# Shaping a minibinder against gamma-glutamyl-gamma-aminobutyrate hydrolase

The target is a bacterial gamma-glutamyl-gamma-aminobutyrate hydrolase.

Target sequence: MPEHPARDTPRILEAMLPLIGIPLSLDDRERWRPGRRYLYLDELYPRAVEKAGGLPVLLPAHGNPREWADRIDALLIPGGDDLLPPSPYPESVSFTPTPQAQLRFDRALLKASLEQNRPALGICYGAQLLALHHSGQLHHHIPSDLPDANDHQLPETEGRHPIQIEPESRLKEVVESETTSVNSLHQQAIANPGRGMKVSARAPDGVVEAIEAIDRPFVLGVQWHPERLPGAAGQGLIQALVSAARRG

Starting binder sequence: MSLEEVNILEKHTRYNAKRDKERIAEYKKKVEDQKAQVKRDGTEAGKKRLREMRRQYRRMKRRAKRKGKKYGRRVRRLRRKAEEAERRQ

This is the structural model for those sequences.
Amino acid sequence: MPEHPARDTPRILEAMLPLIGIPLSLDDRERWRPGRRYLYLDELYPRAVEKAGGLPVLLPAHGNPREWADRIDALLIPGGDDLLPPSPYPESVSFTPTPQAQLRFDRALLKASLEQNRPALGICYGAQLLALHHSGQLHHHIPSDLPDANDHQLPETEGRHPIQIEPESRLKEVVESETTSVNSLHQQAIANPGRGMKVSARAPDGVVEAIEAIDRPFVLGVQWHPERLPGAAGQGLIQALVSAARRG
Amino acid sequence: MSLEEVNILEKHTRYNAKRDKERIAEYKKKVEDQKAQVKRDGTEAGKKRLREMRRQYRRMKRRAKRKGKKYGRRVRRLRRKAEEAERRQ
């Protein structure tokens, strides 16, 4: 009979929390103090990672994205400001653009993290950035581009709409249902998920709510805000990212 | 779709209709402001802008009505399907 390895080693001696990289946002429009620039983040993102058993690390927008991608176990790109359209919209449509320094860092970090096979979750702006990385396309202003769609800027606390989840998807494995309800705080949407990506959830009005990589174990983008949502589509999704980070 | 999910969709549809009414009312105020400006200065550019704004206002109203009918029918259909499915359980 072959000898069993020493499987009695206490888990606490070998437990290391996976490092979940979260790029910070940049305030370059004096939201708080005149003449000052701030790196900032909604605290719910790192709190959700901690609840899921991960160690959040908050990455400055002017750091070295390749070195961070090498050091983190998974990437969580949070929500953020608008992504600018390639062609102008009517003057009545205004955007609050993501600062260029933040966008450059986030794009480079995403690229490097995917090249190193890191699990990734993009939330709202982060999901849209994930689509753009894969040569996808956005509806930069839902009311202009999808005039028959419902409003996706719902009341922050109670606003919900249902989504339909693709049965053969990573998202379905996490949520364990073909339907659920989510929050919604966005005016831009994914039009085309890009090469190597598929749509894994839609709202009843057809708006894309989730995308995921076809050929990777855990690379997802969701249009809702799971950091503000309990249950499988909320905190459960953050848990799934942290779990994917452990396997890596 | 469950009855609870249909209820959530119906609530969302009613919220959207309220938001459409608010946007239409805001645009009507902009049309009235432009009308007042044309009364004051009478420029041809101002008159052209007013005609364009009135066309847009009518388009907004027609679209909101059509959207309301479309989603209303959809909610009713989905509710009937959900109620039928509940009776089978």

All structures and changes in binding described here are computed predictions, unconfirmed by measurement.

## The first turns of helix 1

Following E5→L, how does the binder compare with the starting design in predicted binding?

Result: It is predicted to bind far better. The binder's E5 makes a hydrogen bond to target T179, whereas leucine lies against T179, T180 and S181, a stretch of target strand. These residues are polar, but their carbon atoms, including the threonine methyl groups, offer a surface that a nonpolar side chain can cover. Covering it probably pays more than the lost hydrogen bond. This mutant becomes the best design so far.

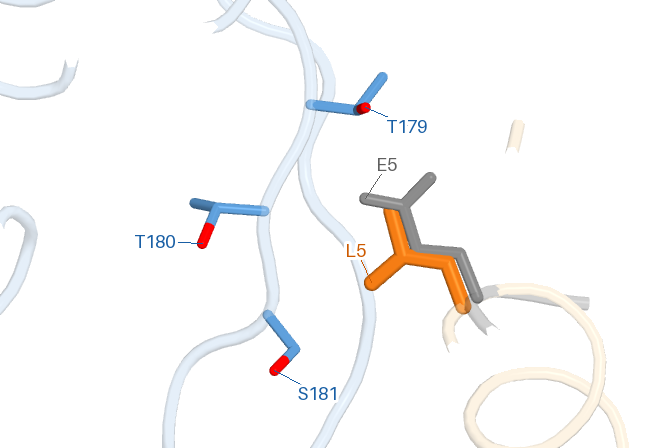
E5→L beside target T179, T180 and S181, with the old side chain in gray, the new one in orange and target residues in blue. The close-ups each come from a single predicted structure, whose polar contacts are dashed; a bond that most other predictions lack is treated as absent in the text.

Is L9→I, a turn further along the helix, a predicted upgrade?

Result: No, a large downgrade. The binder's L9 rests against target P162 and P204, and with isoleucine the binder cannot be placed reliably on the target. The two side chains are equal in size, but isoleucine branches next to the backbone and is less at home in a helix. Shape therefore seems to matter here as well as hydrophobicity. L9 stays.

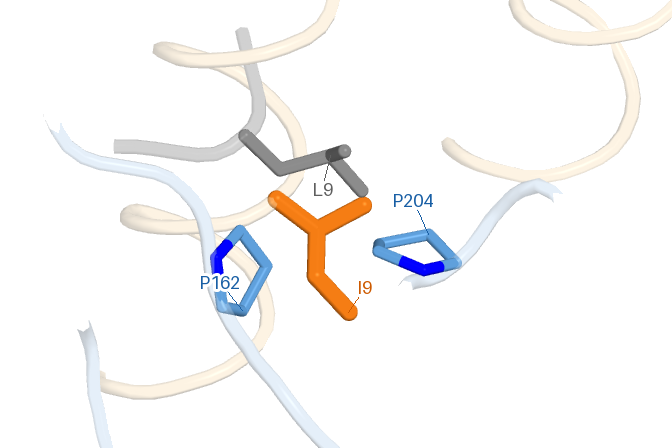
L9→I with target P162 and P204.

Does the H12→F mutant enhance predicted binding to the target?

Result: No, it is predicted to reduce binding. The binder's H12 touches target N150, L154 and H161 and hydrogen-bonds to the backbone of D151. Phenylalanine keeps that packing and also reaches P204, but its ring cannot form the hydrogen bond. Elsewhere, binder R66 loses its salt bridge to target D148. The extra packing apparently fails to repay the lost polar contacts, and H12 is kept.

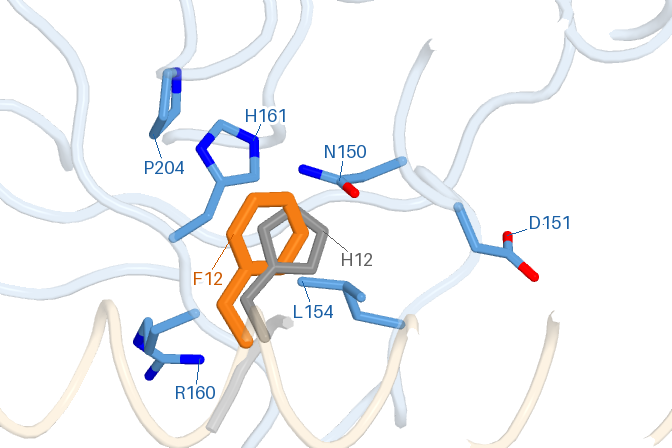
H12→F among target N150, D151, L154, H161 and P204.

Would N16→Y be expected to tighten or loosen the grip on the target?

Result: Loosen it greatly, according to the prediction. The binder's N16 sits against target N150, with hydrogen bonds to that residue and to the backbone of D151. The tyrosine mutant has no dependable bound structure, so its contacts cannot be read. A large ring may simply not fit so close to the target loop. The substitution is dropped.

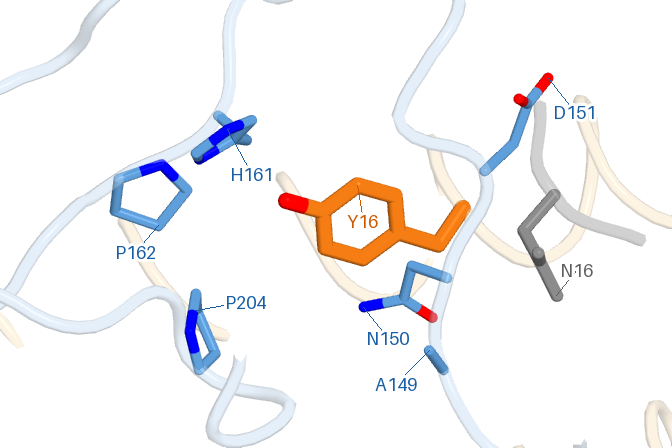
N16→Y with target A149, N150, D151, H161, P162 and P204.

With N16→E instead, how does modelled binding compare with that of the best design so far?

Result: It is predicted to be far worse. Again no trustworthy arrangement of the complex emerges. Glutamate lacks the hydrogen-bond donor of asparagine's amide and would bring a negative charge close to target D151. Either change could unsettle the contact with this loop, and the design keeps N16.

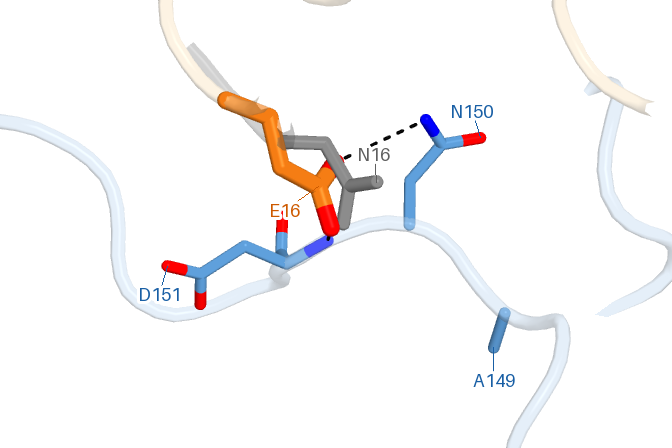
N16→E beside target A149, N150 and D151.

## Helix 2 beside target P204

Is R74→Q an upgrade in the predictions?

Result: Yes, an upgrade. The binder's R74 leans on target P204 and hydrogen-bonds to its backbone. Glutamine keeps the bond and gives up the packing, so the contacts alone do not explain the gain. Perhaps a shorter, neutral side chain makes the same bond at less cost in lost motion and shed water. Q74 joins L5 in the best design so far.

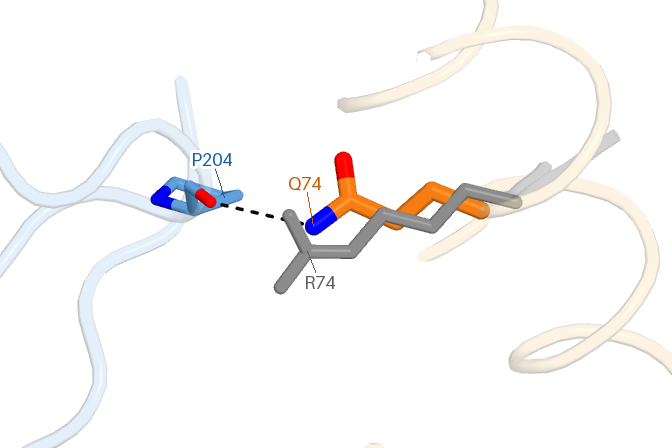
R74→Q next to target P204.

## Helix 1 along the target's N150–P155 loop

Does the Y15→V mutant enhance computed binding?

Result: No, it is expected to reduce binding. The binder's Y15 spreads over target D151, L154 and P155, while valine makes no lasting contact with the target. Binder R19 picks up some packing against D151, but the design still falls behind. Valine is probably too short to reach the leucine and proline surface that the ring covers. Y15 remains.

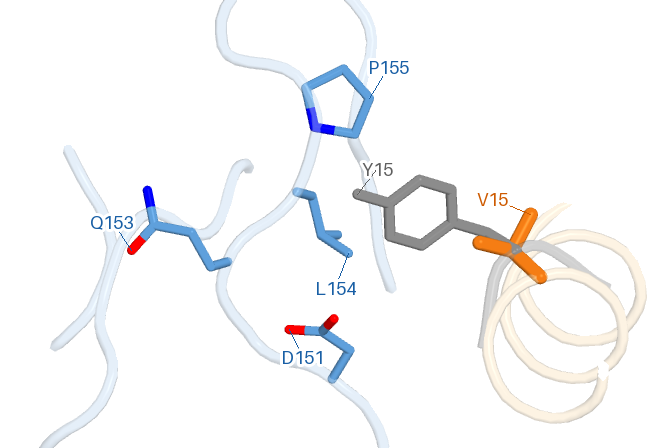
Y15→V with target D151, Q153, L154 and P155.

Would N16→Q tighten or loosen the modelled grip?

Result: Neither, likely. Glutamine carries the same amide on a longer arm. It keeps the hydrogen bond to the backbone of target D151 and touches both N150 and D151, but no longer hydrogen-bonds to N150. Other binder residues adjust: R23 gains packing against D151, H12 loses its contact with N150 and its bond to the D151 backbone, and Y71 loses a bond to the backbone of target D148. Gains and losses appear to cancel, and the substitution is not adopted.

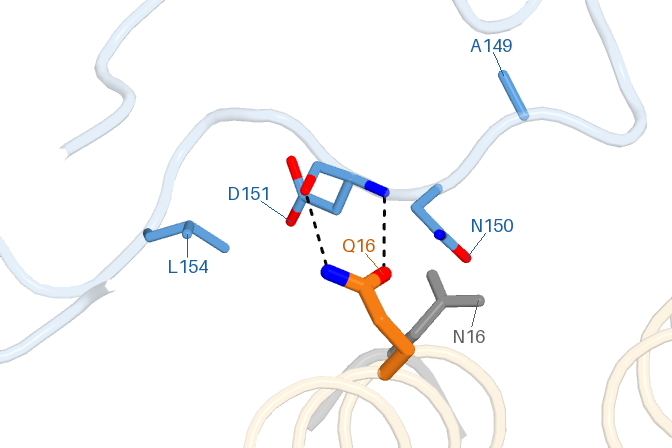
N16→Q beside target A149, N150, D151 and L154.

Following N16→Y, now made with Q74 in place, how does predicted binding compare with that of the best design so far?

Result: The mutant is predicted to bind far worse. Where asparagine bonds to target N150 and the D151 backbone, tyrosine once more leaves the binder without a credible docking. The same outcome with either R74 or Q74 suggests that the trouble is local to position 16. Tyrosine is set aside.

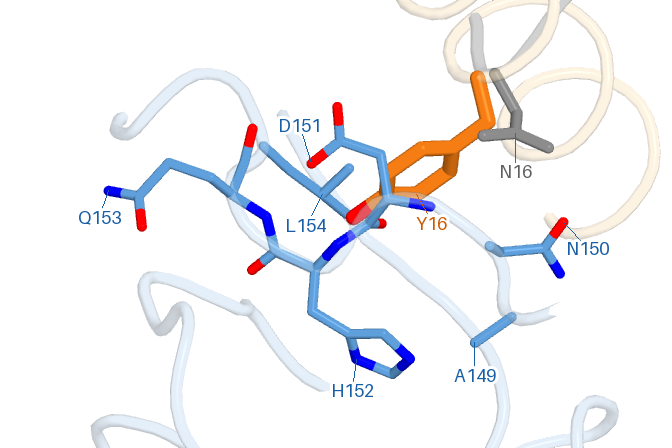
The N16→Y mutant laid onto the earlier design's pose, with target residues A149 through L154.

Is N16→S a predicted upgrade?

Result: Yes, an upgrade. Serine makes the same contacts as asparagine, touching target N150 and hydrogen-bonding to it and to the backbone of D151. Binder R19 also gains packing against D151. A plausible reading is that the small hydroxyl meets the loop's polar needs while letting the helix settle more comfortably. S16 is carried forward with L5 and Q74.

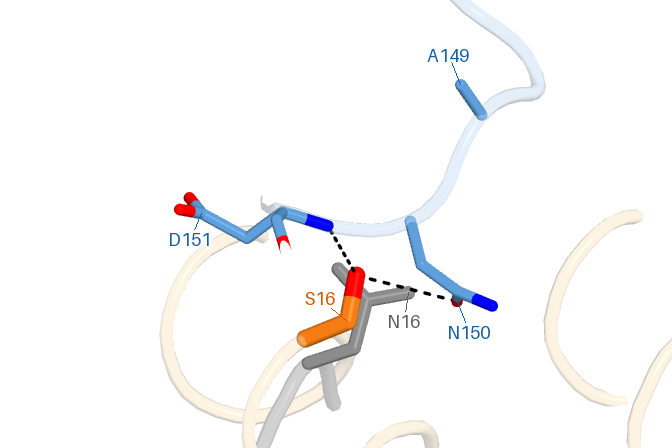
N16→S beside target A149, N150 and D151.

## Side chains across both helices

Does the R49→K mutant enhance predicted binding?

Result: No, predicted binding is essentially unaltered. Binder position 49 lies on helix 2, where neither arginine nor lysine holds a steady contact with the target. The swap also preserves the positive charge, so the interface has little to respond to. R49 is retained.

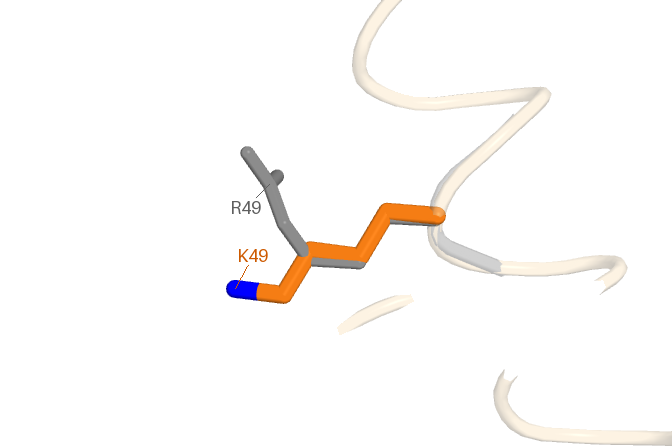
R49→K, with no target residue near enough to be drawn.

Would R23→F, on helix 1, be expected to tighten or loosen the grip?

Result: Neither, the prediction suggests. The binder's R23 forms a salt bridge with target D151, which phenylalanine only grazes. That bridge seems to contribute little, possibly because binder R19 also pairs with D151. The best design so far keeps R23.

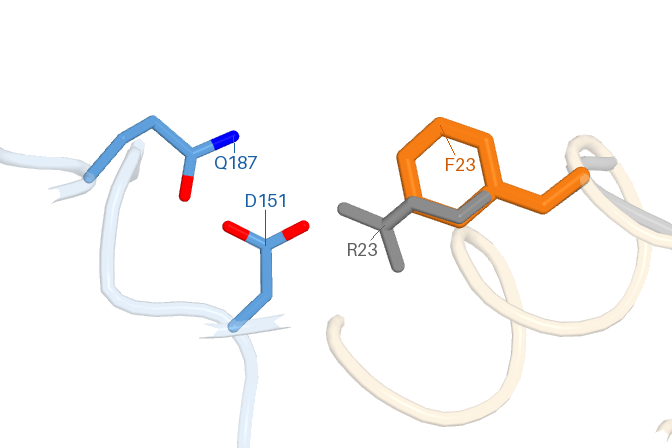
R23→F with target D151 and Q187.

Following H12→W, how does the binder compare with the best design so far?

Result: It is predicted to bind comparably. Tryptophan preserves histidine's contacts with target N150, L154 and H161 and the hydrogen bond to the D151 backbone. It also reaches target H152, P162, P204 and D205, while binder Y15 gains contact with D151. Why this broader footprint brings no gain is unclear from the contacts. Histidine and tryptophan both offer a ring NH that phenylalanine lacks, which suggests that the hydrogen bond matters more here than added surface. H12 stays.

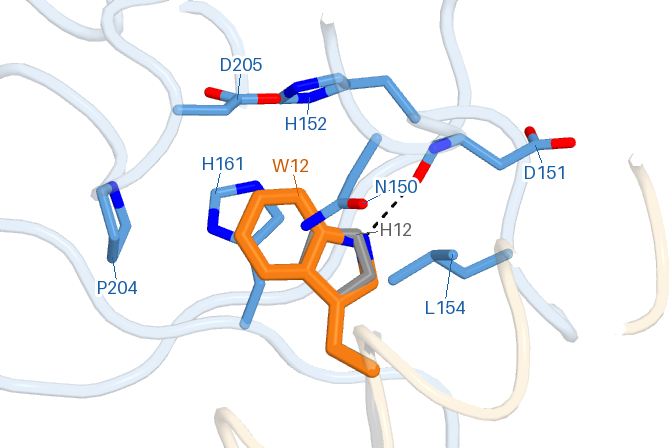
H12→W among target N150, D151, H152, L154, H161, P204 and D205.

Is K67→D, on helix 2, an upgrade in computed binding?

Result: No, a large predicted downgrade. The binder's K67 lies against target D148 and hydrogen-bonds to the backbone of A149. With aspartate the binder docks differently, and the new side chain merely brushes target R37. Aspartate is short, cannot donate that hydrogen bond and would put a negative charge beside D148, which together probably disfavor the original arrangement. K67 is kept.

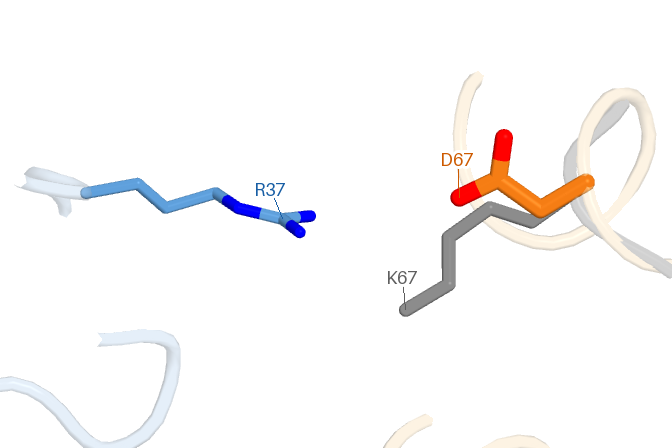
K67→D with target R37, the old binder laid onto the new pose.

Does the S16→F mutant, back on helix 1, enhance modelled binding?

Result: No, it is predicted to reduce binding sharply. Phenylalanine has no hydroxyl to repeat serine's bonds to target N150 and the D151 backbone, and the mutant's placement on the target is uncertain. As with tyrosine, a rigid ring is probably too bulky for this spot. S16 remains.

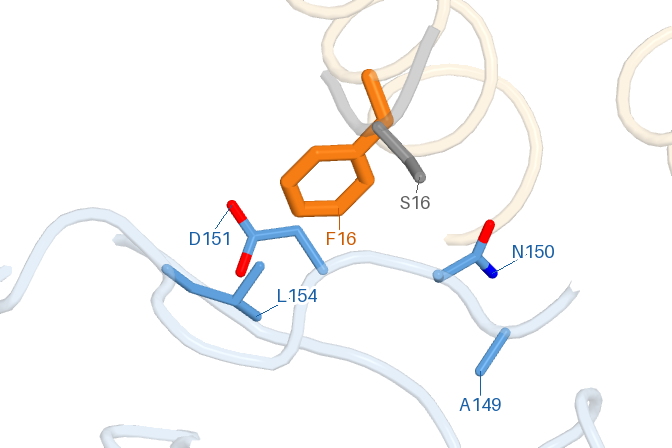
S16→F beside target A149, N150, D151 and L154.

## The whole interface

The best design overall carries E5→L + N16→S + R74→Q. It is predicted to bind far better than the starting design, and its interface is modelled with confidence.

Final binder sequence: MSLELVNILEKHTRYSAKRDKERIAEYKKKVEDQKAQVKRDGTEAGKKRLREMRRQYRRMKRRAKRKGKKYGRQVRRLRRKAEEAERRQ

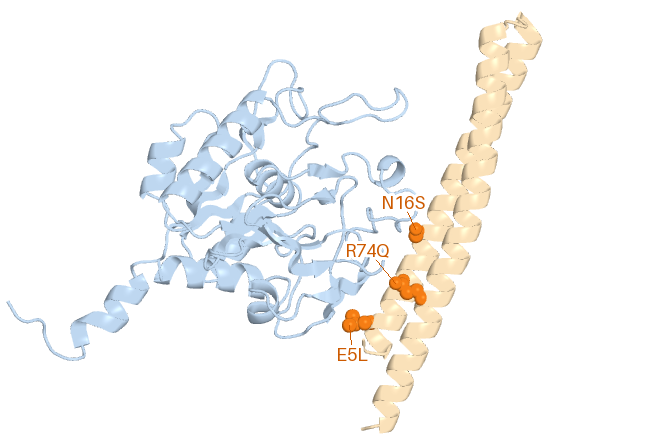
The final complex, with the target in pale blue, the binder in pale orange and the side chains changed by E5→L + N16→S + R74→Q as orange spheres.

The predictions favor a binder whose first helix begins with nonpolar contacts: L5 on the target's T179–S181 strand and L9 against target P162 and P204. Further along, they favor a ring that can donate a hydrogen bond at position 12, either histidine or tryptophan, and a side chain at 15 that reaches target L154 and P155, as tyrosine does. Position 16 does best with a small, neutral, polar residue, with serine ahead of asparagine and glutamine.

On helix 2, the predictions favor lysine at 67, beside target D148 and A149, and glutamine at 74, bonded to the backbone of target P204. Binder M1, I8, R19, R63 and Y71 also contact the target, but their importance is untested. Positions 23 and 49 tolerate the substitutions tried.

The choices to avoid, by these predictions, are an aromatic ring or glutamate at binder position 16, aspartate at 67, isoleucine at 9 and glutamate at 5. Phenylalanine at 12 and valine at 15 carry smaller but clear predicted costs.